The starting design is a 93-residue minibinder with three helices, set against a STAS/SEC14 domain-containing protein from Pseudomonadota. All structures and outcomes here come from computational prediction, and none has been confirmed by experiment.

Target: MHGDLELTVDYDADVPCVVMIWKGYATSAAFRDGNGRVLAEITERRASKLLGDVTDFVLIGAEDQAWLNEVWIPRAMHAGLRKVALVQPTFYFNRVAIDGVAQKLDRERLQLGFSDNLDAAKDWLKG

Starting design: SKELRDFSRDYPKNVRAMKKLVRRLPRLKREIAEARRRVREAARTGTGEEAAAARQELRDLIQIYKEIAKAIREMIALTPKPLRKRVLKELAQ

Here is the predicted structure of the unmutated complex.
Amino acid sequence: MHGDLELTVDYDADVPCVVMIWKGYATSAAFRDGNGRVLAEITERRASKLLGDVTDFVLIGAEDQAWLNEVWIPRAMHAGLRKVALVQPTFYFNRVAIDGVAQKLDRERLQLGFSDNLDAAKDWLKG
Amino acid sequence: SKELRDFSRDYPKNVRAMKKLVRRLPRLKREIAEARRRVREAARTGTGEEAAAARQELRDLIQIYKEIAKAIREMIALTPKPLRKRVLKELAQ
Repeated sequence: MHGDLELTVDYDADVPCVVMIWKGYATSAAFRDGNGRVLAEITERRASKLLGDVTDFVLIGAEDQAWLNEVWIPRAMHAGLRKVALVQPTFYFNRVAIDGVAQKLDRERLQLGFSDNLDAAKDWLKG
Repeated sequence: SKELRDFSRDYPKNVRAMKKLVRRLPRLKREIAEARRRVREAARTGTGEEAAAARQELRDLIQIYKEIAKAIREMIALTPKPLRKRVLKELAQ
């Protein structure tokens, strides 16, 4: 029993996009490893679009927020990522964390959108 | 304040999620105690590989405990100040 993290990484050919679904709590190591899996899928598929569902995910700590901005996002953009849709988080602390990451994002080069559900997120990504 | 309104909108959900993590700590303490016993047994009767694996499992569990405790402290610090005492009281239940 090592943490509560469940991470699904898939590919939706209709959008097209990589799809990541995060549930539970991740240690810093598990969070970074999971994002490594997402980056590997983006690279393998040459995906420019990512759909994330983080509605059941609990907390991204301050150090991991900085790591996302300073390390992961630049790597993902180098691999070709250009557009990210997130299903809107409802958990307060997750919203605070994601807003912090989004505020520092280079919005000129990476589109970020929030949607109420997976279907709406996919529709937004197709446009 | 905006933070106060935002937290209050989903107050039960926010506290429930915090409680879920808090309830993990006693369970993790029991797992750590069991892992300590496995380290002692492997040191007495196991191979070097078995002893190293047991020690690694113990270290991993202790690290998980530390990170959950840190996450709880961070969530308390982010909790709007007017609600903090109430939330802390509910978490202690």

The binder's Phe7, Asn14, Ala17, Met18 and Leu78 gather around an aromatic stretch of the target, Phe91, Tyr92 and Phe93. Binder Leu21 and Ile68 rest against another target ring, Tyr25, while binder Leu61 and Ile64 reach His2 at the target's N-terminus. Salt bridges, including one from binder Lys70 to target Glu63, accompany these patches.

## Mutant 1: positions 42 and 64

Changing alanine 42 to asparagine and isoleucine 64 to aspartate puts the mutant ahead of the starting design in the prediction. Position 42, on helix 2, has no lasting contact with the target in either form. On helix 3, Ile64 leans against target His2, whereas Asp64 hydrogen bonds to its backbone, and a polar group plausibly suits this chain end. Binder Lys13 also gains a salt bridge to target Asp56, and binder Met75 reaches target Leu59. Neither mutation is tested alone, and both carry forward.

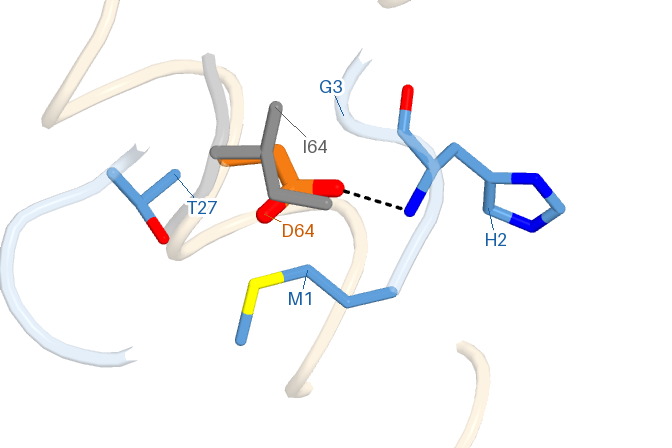
Isoleucine 64 to aspartate near target Met1, His2, Gly3 and Thr27, with the old side chain gray, the new one orange and target residues blue. The close-ups each come from a single predicted structure, whose polar contacts are dashed; the text goes by what most predictions agree on, which may be fewer bonds.

## Mutant 2: positions 64 and 67

With aspartate 64 to asparagine and glutamate 67 to methionine, the modelled interaction gets much weaker than in the best design so far. Asn64 gives up the hydrogen bond to target His2 and lies against target Thr27. One helical turn along, Glu67 hydrogen bonds with target Tyr25 and the backbone of Ser28, while Met67 only touches Thr27 and Ser28. Trading hydrogen bonds for simple packing may explain the drop, though the share of each mutation is unknown.

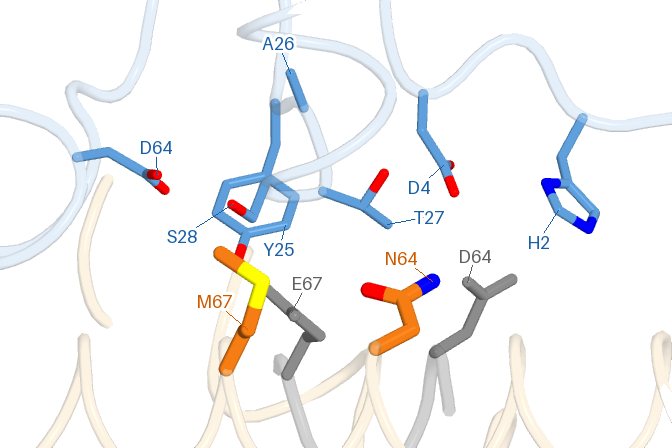
Aspartate 64 to asparagine and glutamate 67 to methionine, with target His2, Tyr25, Thr27 and Ser28.

## Mutant 3: positions 14 and 78

Asparagine 14 to tyrosine plus leucine 78 to lysine makes a design far less likely to bind, by the model. Beforehand, Asn14 on helix 2 hydrogen bonds to the backbone of target Tyr92, and Leu78 on helix 3 sits against target Phe93. The mutant cannot be placed reliably on the target, so there are no new contacts to read. A bulky ring might crowd the target loop, and a charged lysine might be costly beside Phe93.

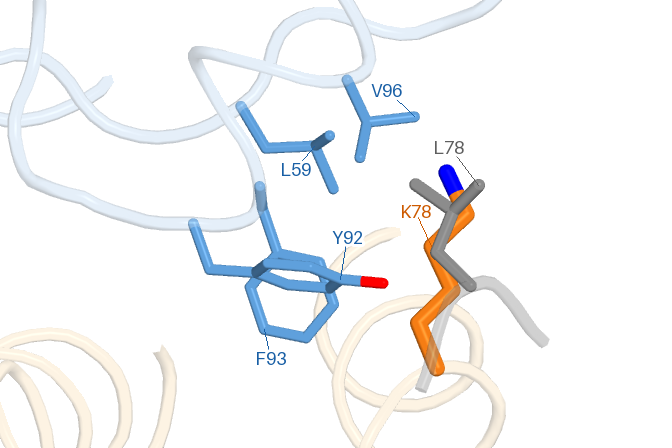
Leucine 78 to lysine, with target Leu59, Tyr92, Phe93 and Val96.

## Mutant 4: positions 14 and 68

The predicted effect of asparagine 14 to leucine with isoleucine 68 to threonine is negative. Leu14 touches target Phe91, Tyr92 and Phe93, but its side chain cannot make asparagine's hydrogen bond. On helix 3, the smaller Thr68 only grazes target Tyr25, where isoleucine fits closely. The salt bridge from binder Lys13 to target Asp56 also disappears. Either mutation could contribute.

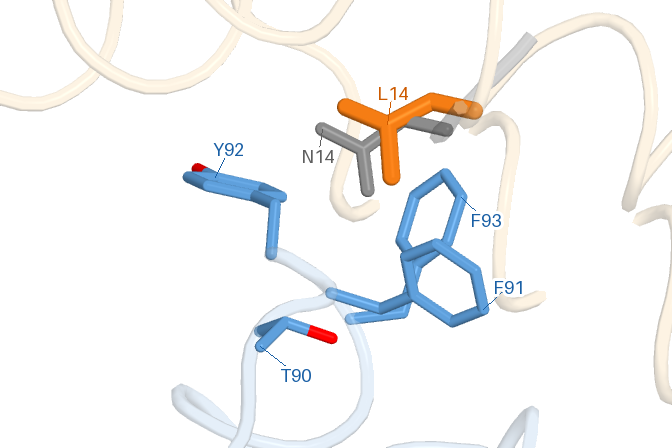
Asparagine 14 to leucine, with target Thr90, Phe91, Tyr92 and Phe93.

## Mutant 5: position 14

Asparagine 14 to leucine alone is predicted to diminish binding sharply. Leucine again meets the aromatic stretch without bonding to the backbone of target Tyr92. Binder Lys13 loses its hydrogen bond to target Thr90, and binder Pro80 comes away from Tyr92. The likely lesson is that a backbone polar group needs a partner even among greasy rings. The previous pair falls less far, so that result is no evidence that Thr68 is harmful.

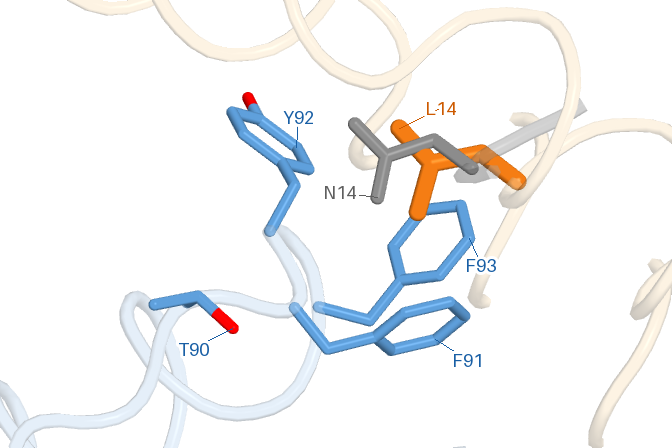
Asparagine 14 to leucine beside the target stretch from Thr90 to Phe93.

## Mutant 6: position 21

Leucine 21 to asparagine comes out far behind in the prediction. Leu21, on helix 2, lies against target Tyr25, which asparagine hardly reaches. The binder also loses Lys13's salt bridge to target Asp56 and Pro80's contact with target Tyr92. A polar amide is probably a poor substitute for leucine's hydrocarbon surface against this ring, the reverse of the preference at position 14.

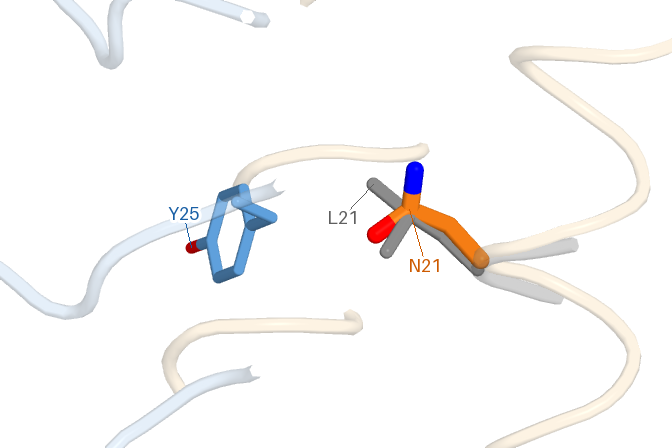
Leucine 21 to asparagine, with target Tyr25.

## Mutant 7: position 61

Leucine 61 to alanine leaves predicted binding about the same. Shortening this helix 3 side chain removes its contact with target His2, and binder Glu67 loses a backbone hydrogen bond with target Tyr25. Both contacts appear dispensable. With no gain, the best design so far keeps Leu61.

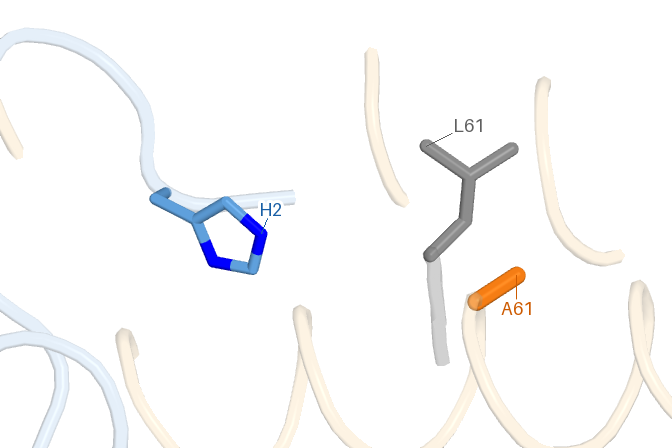
Leucine 61 to alanine, with target His2.

## Mutant 8: positions 3 and 78

Together, glutamate 3 to serine and leucine 78 to isoleucine are predicted to boost binding. On helix 1, Ser3 settles against target Tyr92, which glutamate only brushes. Ile78 keeps the backbone hydrogen bond with Tyr92 and the contact with target Phe93, and adds target Val96. Branching closer to the backbone may fit this hydrophobic corner better, although the gain can be assigned only to the pair. Binder Asp64 now rests on target Met1. Both mutations carry forward.

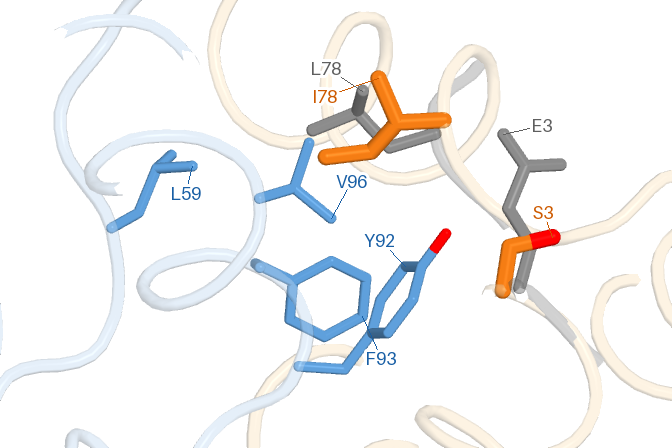
Glutamate 3 to serine and leucine 78 to isoleucine, with target Leu59, Tyr92, Phe93 and Val96.

## Mutant 9: position 64

The modelled interaction is essentially unchanged by aspartate 64 to histidine. The contact with target Met1 gives way to glancing contacts with target Gly3 and Thr27. A negative charge therefore seems unnecessary at this position, at least in the current design. Asp64 stays.

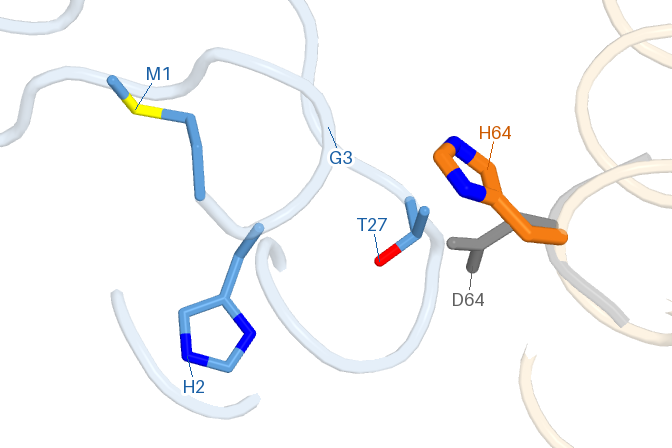
Aspartate 64 to histidine, with target Met1, His2, Gly3 and Thr27.

## Mutant 10: position 71

Alanine 71 to leucine makes the design more likely to bind, by the model. Alanine's methyl group, on helix 3, touches target Tyr25, while the longer leucine reaches target Leu59. It probably fills spare room and buries more hydrophobic surface. As a single mutation it earns the credit, and it joins the best design so far.

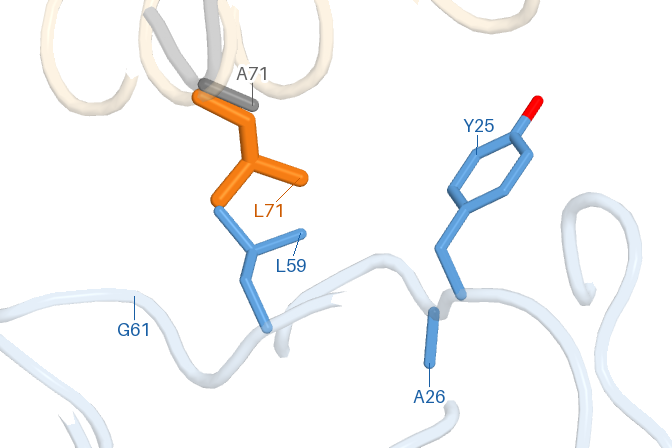
Alanine 71 to leucine, with target Tyr25, Ala26, Leu59 and Gly61.

## Mutant 11: positions 28 and 68

Combining leucine 28 to alanine with isoleucine 68 to methionine has a strongly negative predicted effect. Met68 makes only marginal contact with target Tyr25, so flexible methionine may cover the ring less well than isoleucine. Position 28, on helix 2, has no persistent target contact either way, but trimming it could disturb the binder's own packing. Binder Glu67 also ends up near the like charge of the target's Asp64, and binder Asn14 loses touch with target Phe93. These possible causes cannot be separated.

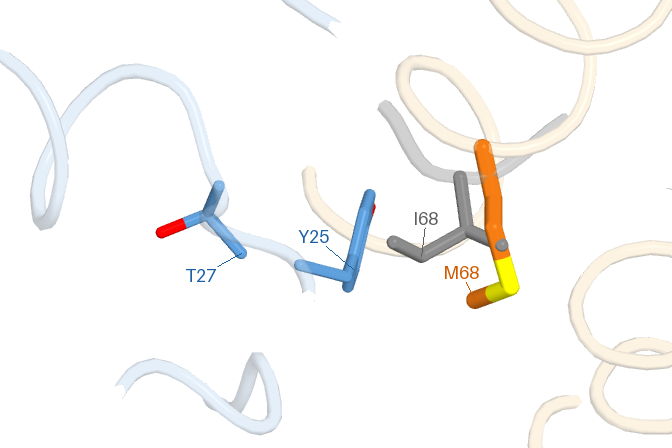
Isoleucine 68 to methionine, with target Tyr25 and Thr27.

## Mutant 12: positions 3 and 9

Serine 3 to aspartate with arginine 9 to tyrosine comes out roughly level in the prediction. Asp3 touches target Tyr92 as serine does. Further along helix 1, Tyr9 removes a positive charge near target Arg95 but finds no stable contact of its own. Relieving that apparent repulsion brings no net benefit in this pair, perhaps because water already screens the charges. Neither mutation is kept.

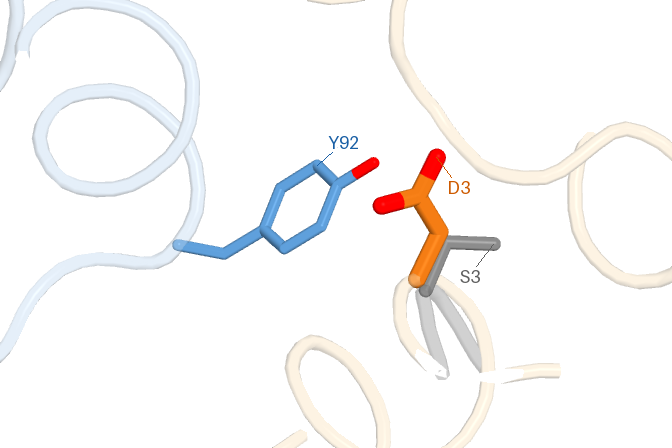
Serine 3 to aspartate, with target Tyr92.

## Mutant 13: positions 14 and 71

After asparagine 14 to aspartate and leucine 71 to isoleucine, the modelled interaction is far weaker. Asp14 looks well connected, with hydrogen bonds to the backbone of target Tyr92 and Phe93, but burying a charge among aromatic rings may cost more than those bonds return. Ile71 touches target Tyr25 instead of Leu59, as alanine does. Binder Ser3 and Asp6 also leave Tyr92, although binder Tyr11 moves onto it. Either mutation, or both, could be responsible.

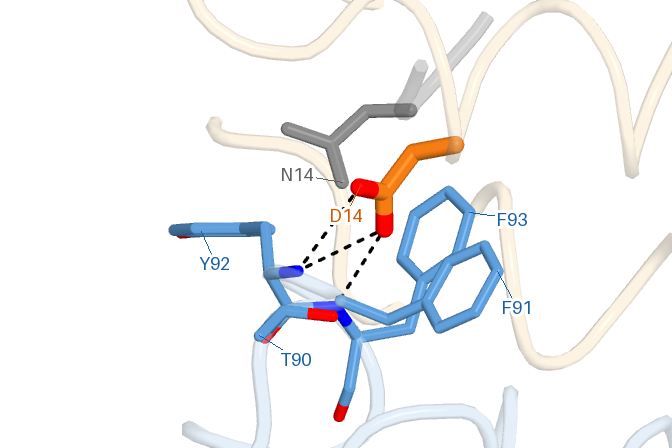
Asparagine 14 to aspartate, with target Thr90, Phe91, Tyr92 and Phe93.

## Mutant 14: position 3

On its own, serine 3 to aspartate has a roughly neutral predicted effect. Both small polar side chains lie against target Tyr92, and the added charge seems tolerated. This also suggests that Tyr9 in mutant 12 is close to neutral. Ser3 remains.

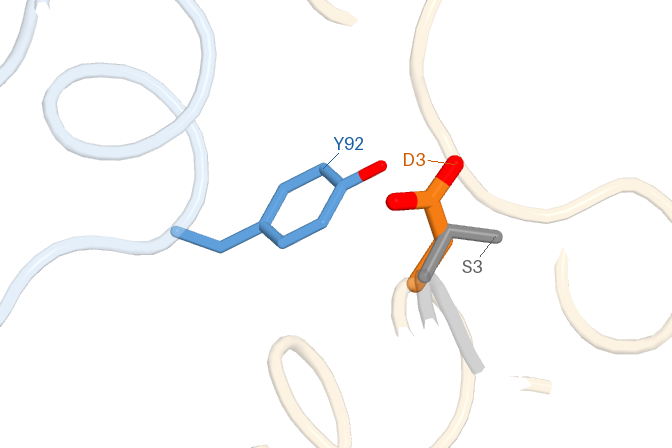
Serine 3 to aspartate beside target Tyr92.

## Mutant 15: positions 28 and 64

Leucine 28 to tyrosine paired with aspartate 64 to glycine falls behind the best design so far in the prediction. Gly64 loses the contact with target Met1, which Tyr28 only skims. Glycine also tends to destabilize helices, and tyrosine might fit poorly in the binder's fold, so the loss cannot be pinned on either one.

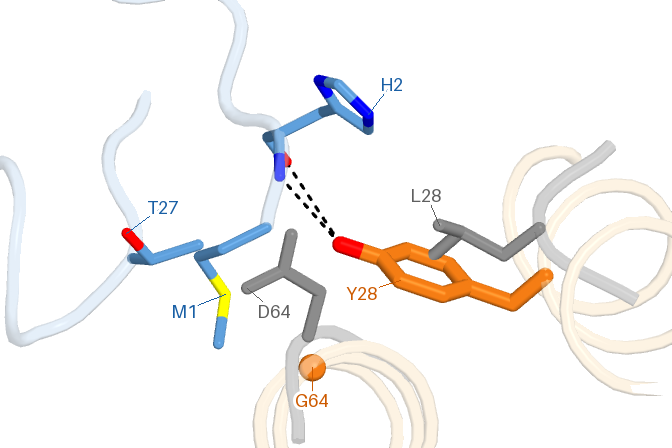
Leucine 28 to tyrosine and aspartate 64 to glycine, with target Met1, His2 and Thr27.

## Mutant 16: positions 21 and 24

Changing leucine 21 to tyrosine and arginine 24 to alanine, both on helix 2, is predicted to diminish binding greatly. Tyr21 still meets target Tyr25, and Ala24 gives up only a faint contact with that ring. Binder Lys20 gains a salt bridge to target Asp4, while binder Asn14 slips off target Phe93. These changes do not readily explain so large a drop, though the bulkier tyrosine may shift how the helix sits.

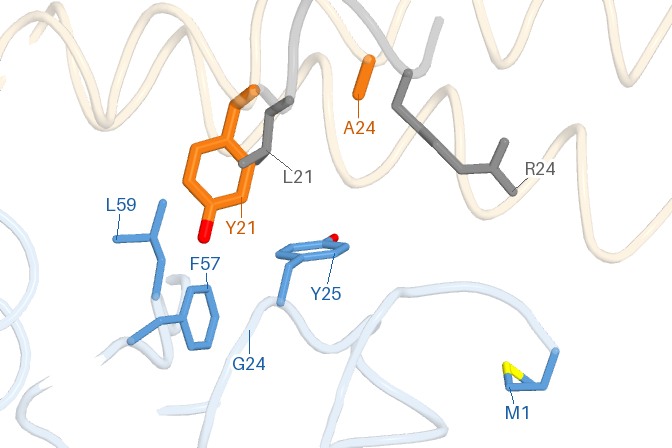
Leucine 21 to tyrosine and arginine 24 to alanine, with target Met1, Tyr25, Phe57 and Leu59.

## The resulting design and what the target favors

The best design overall is mutant 10, which comes out far ahead of the start in the prediction and has a confidently modelled interface. It carries glutamate 3 to serine, alanine 42 to asparagine, isoleucine 64 to aspartate, alanine 71 to leucine and leucine 78 to isoleucine.

Final design: SKSLRDFSRDYPKNVRAMKKLVRRLPRLKREIAEARRRVRENARTGTGEEAAAARQELRDLIQDYKEIAKLIREMIAITPKPLRKRVLKELAQ

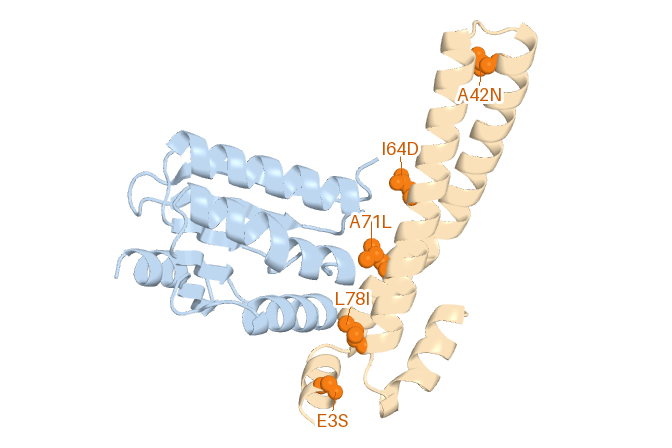
The final complex, with the target pale blue, the binder pale orange and side chains that differ from the start as orange spheres.

The predictions favor a binder that surrounds target Phe91, Tyr92 and Phe93 with hydrophobic side chains, here Phe7, Ala17, Met18, Met75 and Ile78, while a neutral Asn14 hydrogen bonds to the target backbone. They also favor aliphatic side chains on the neighboring patch, with binder Leu21 and Ile68 on target Tyr25 and binder Leu71 reaching target Leu59. Single mutations support Asn14, Leu21 and Leu71 directly. The case for Ile68, Ile78 and a hydrogen-bonding Glu67 near target Ser28 rests on paired mutations and is less certain.

There is more freedom at the binder's edges, where serine or aspartate at 3, leucine or alanine at 61, and aspartate or histidine at 64 fare alike. The predictions most clearly discourage leucine at 14 and asparagine at 21. The paired results also argue for caution with tyrosine at either site, charge at 14 or 78, methionine at 67 or 68, and glycine at 64.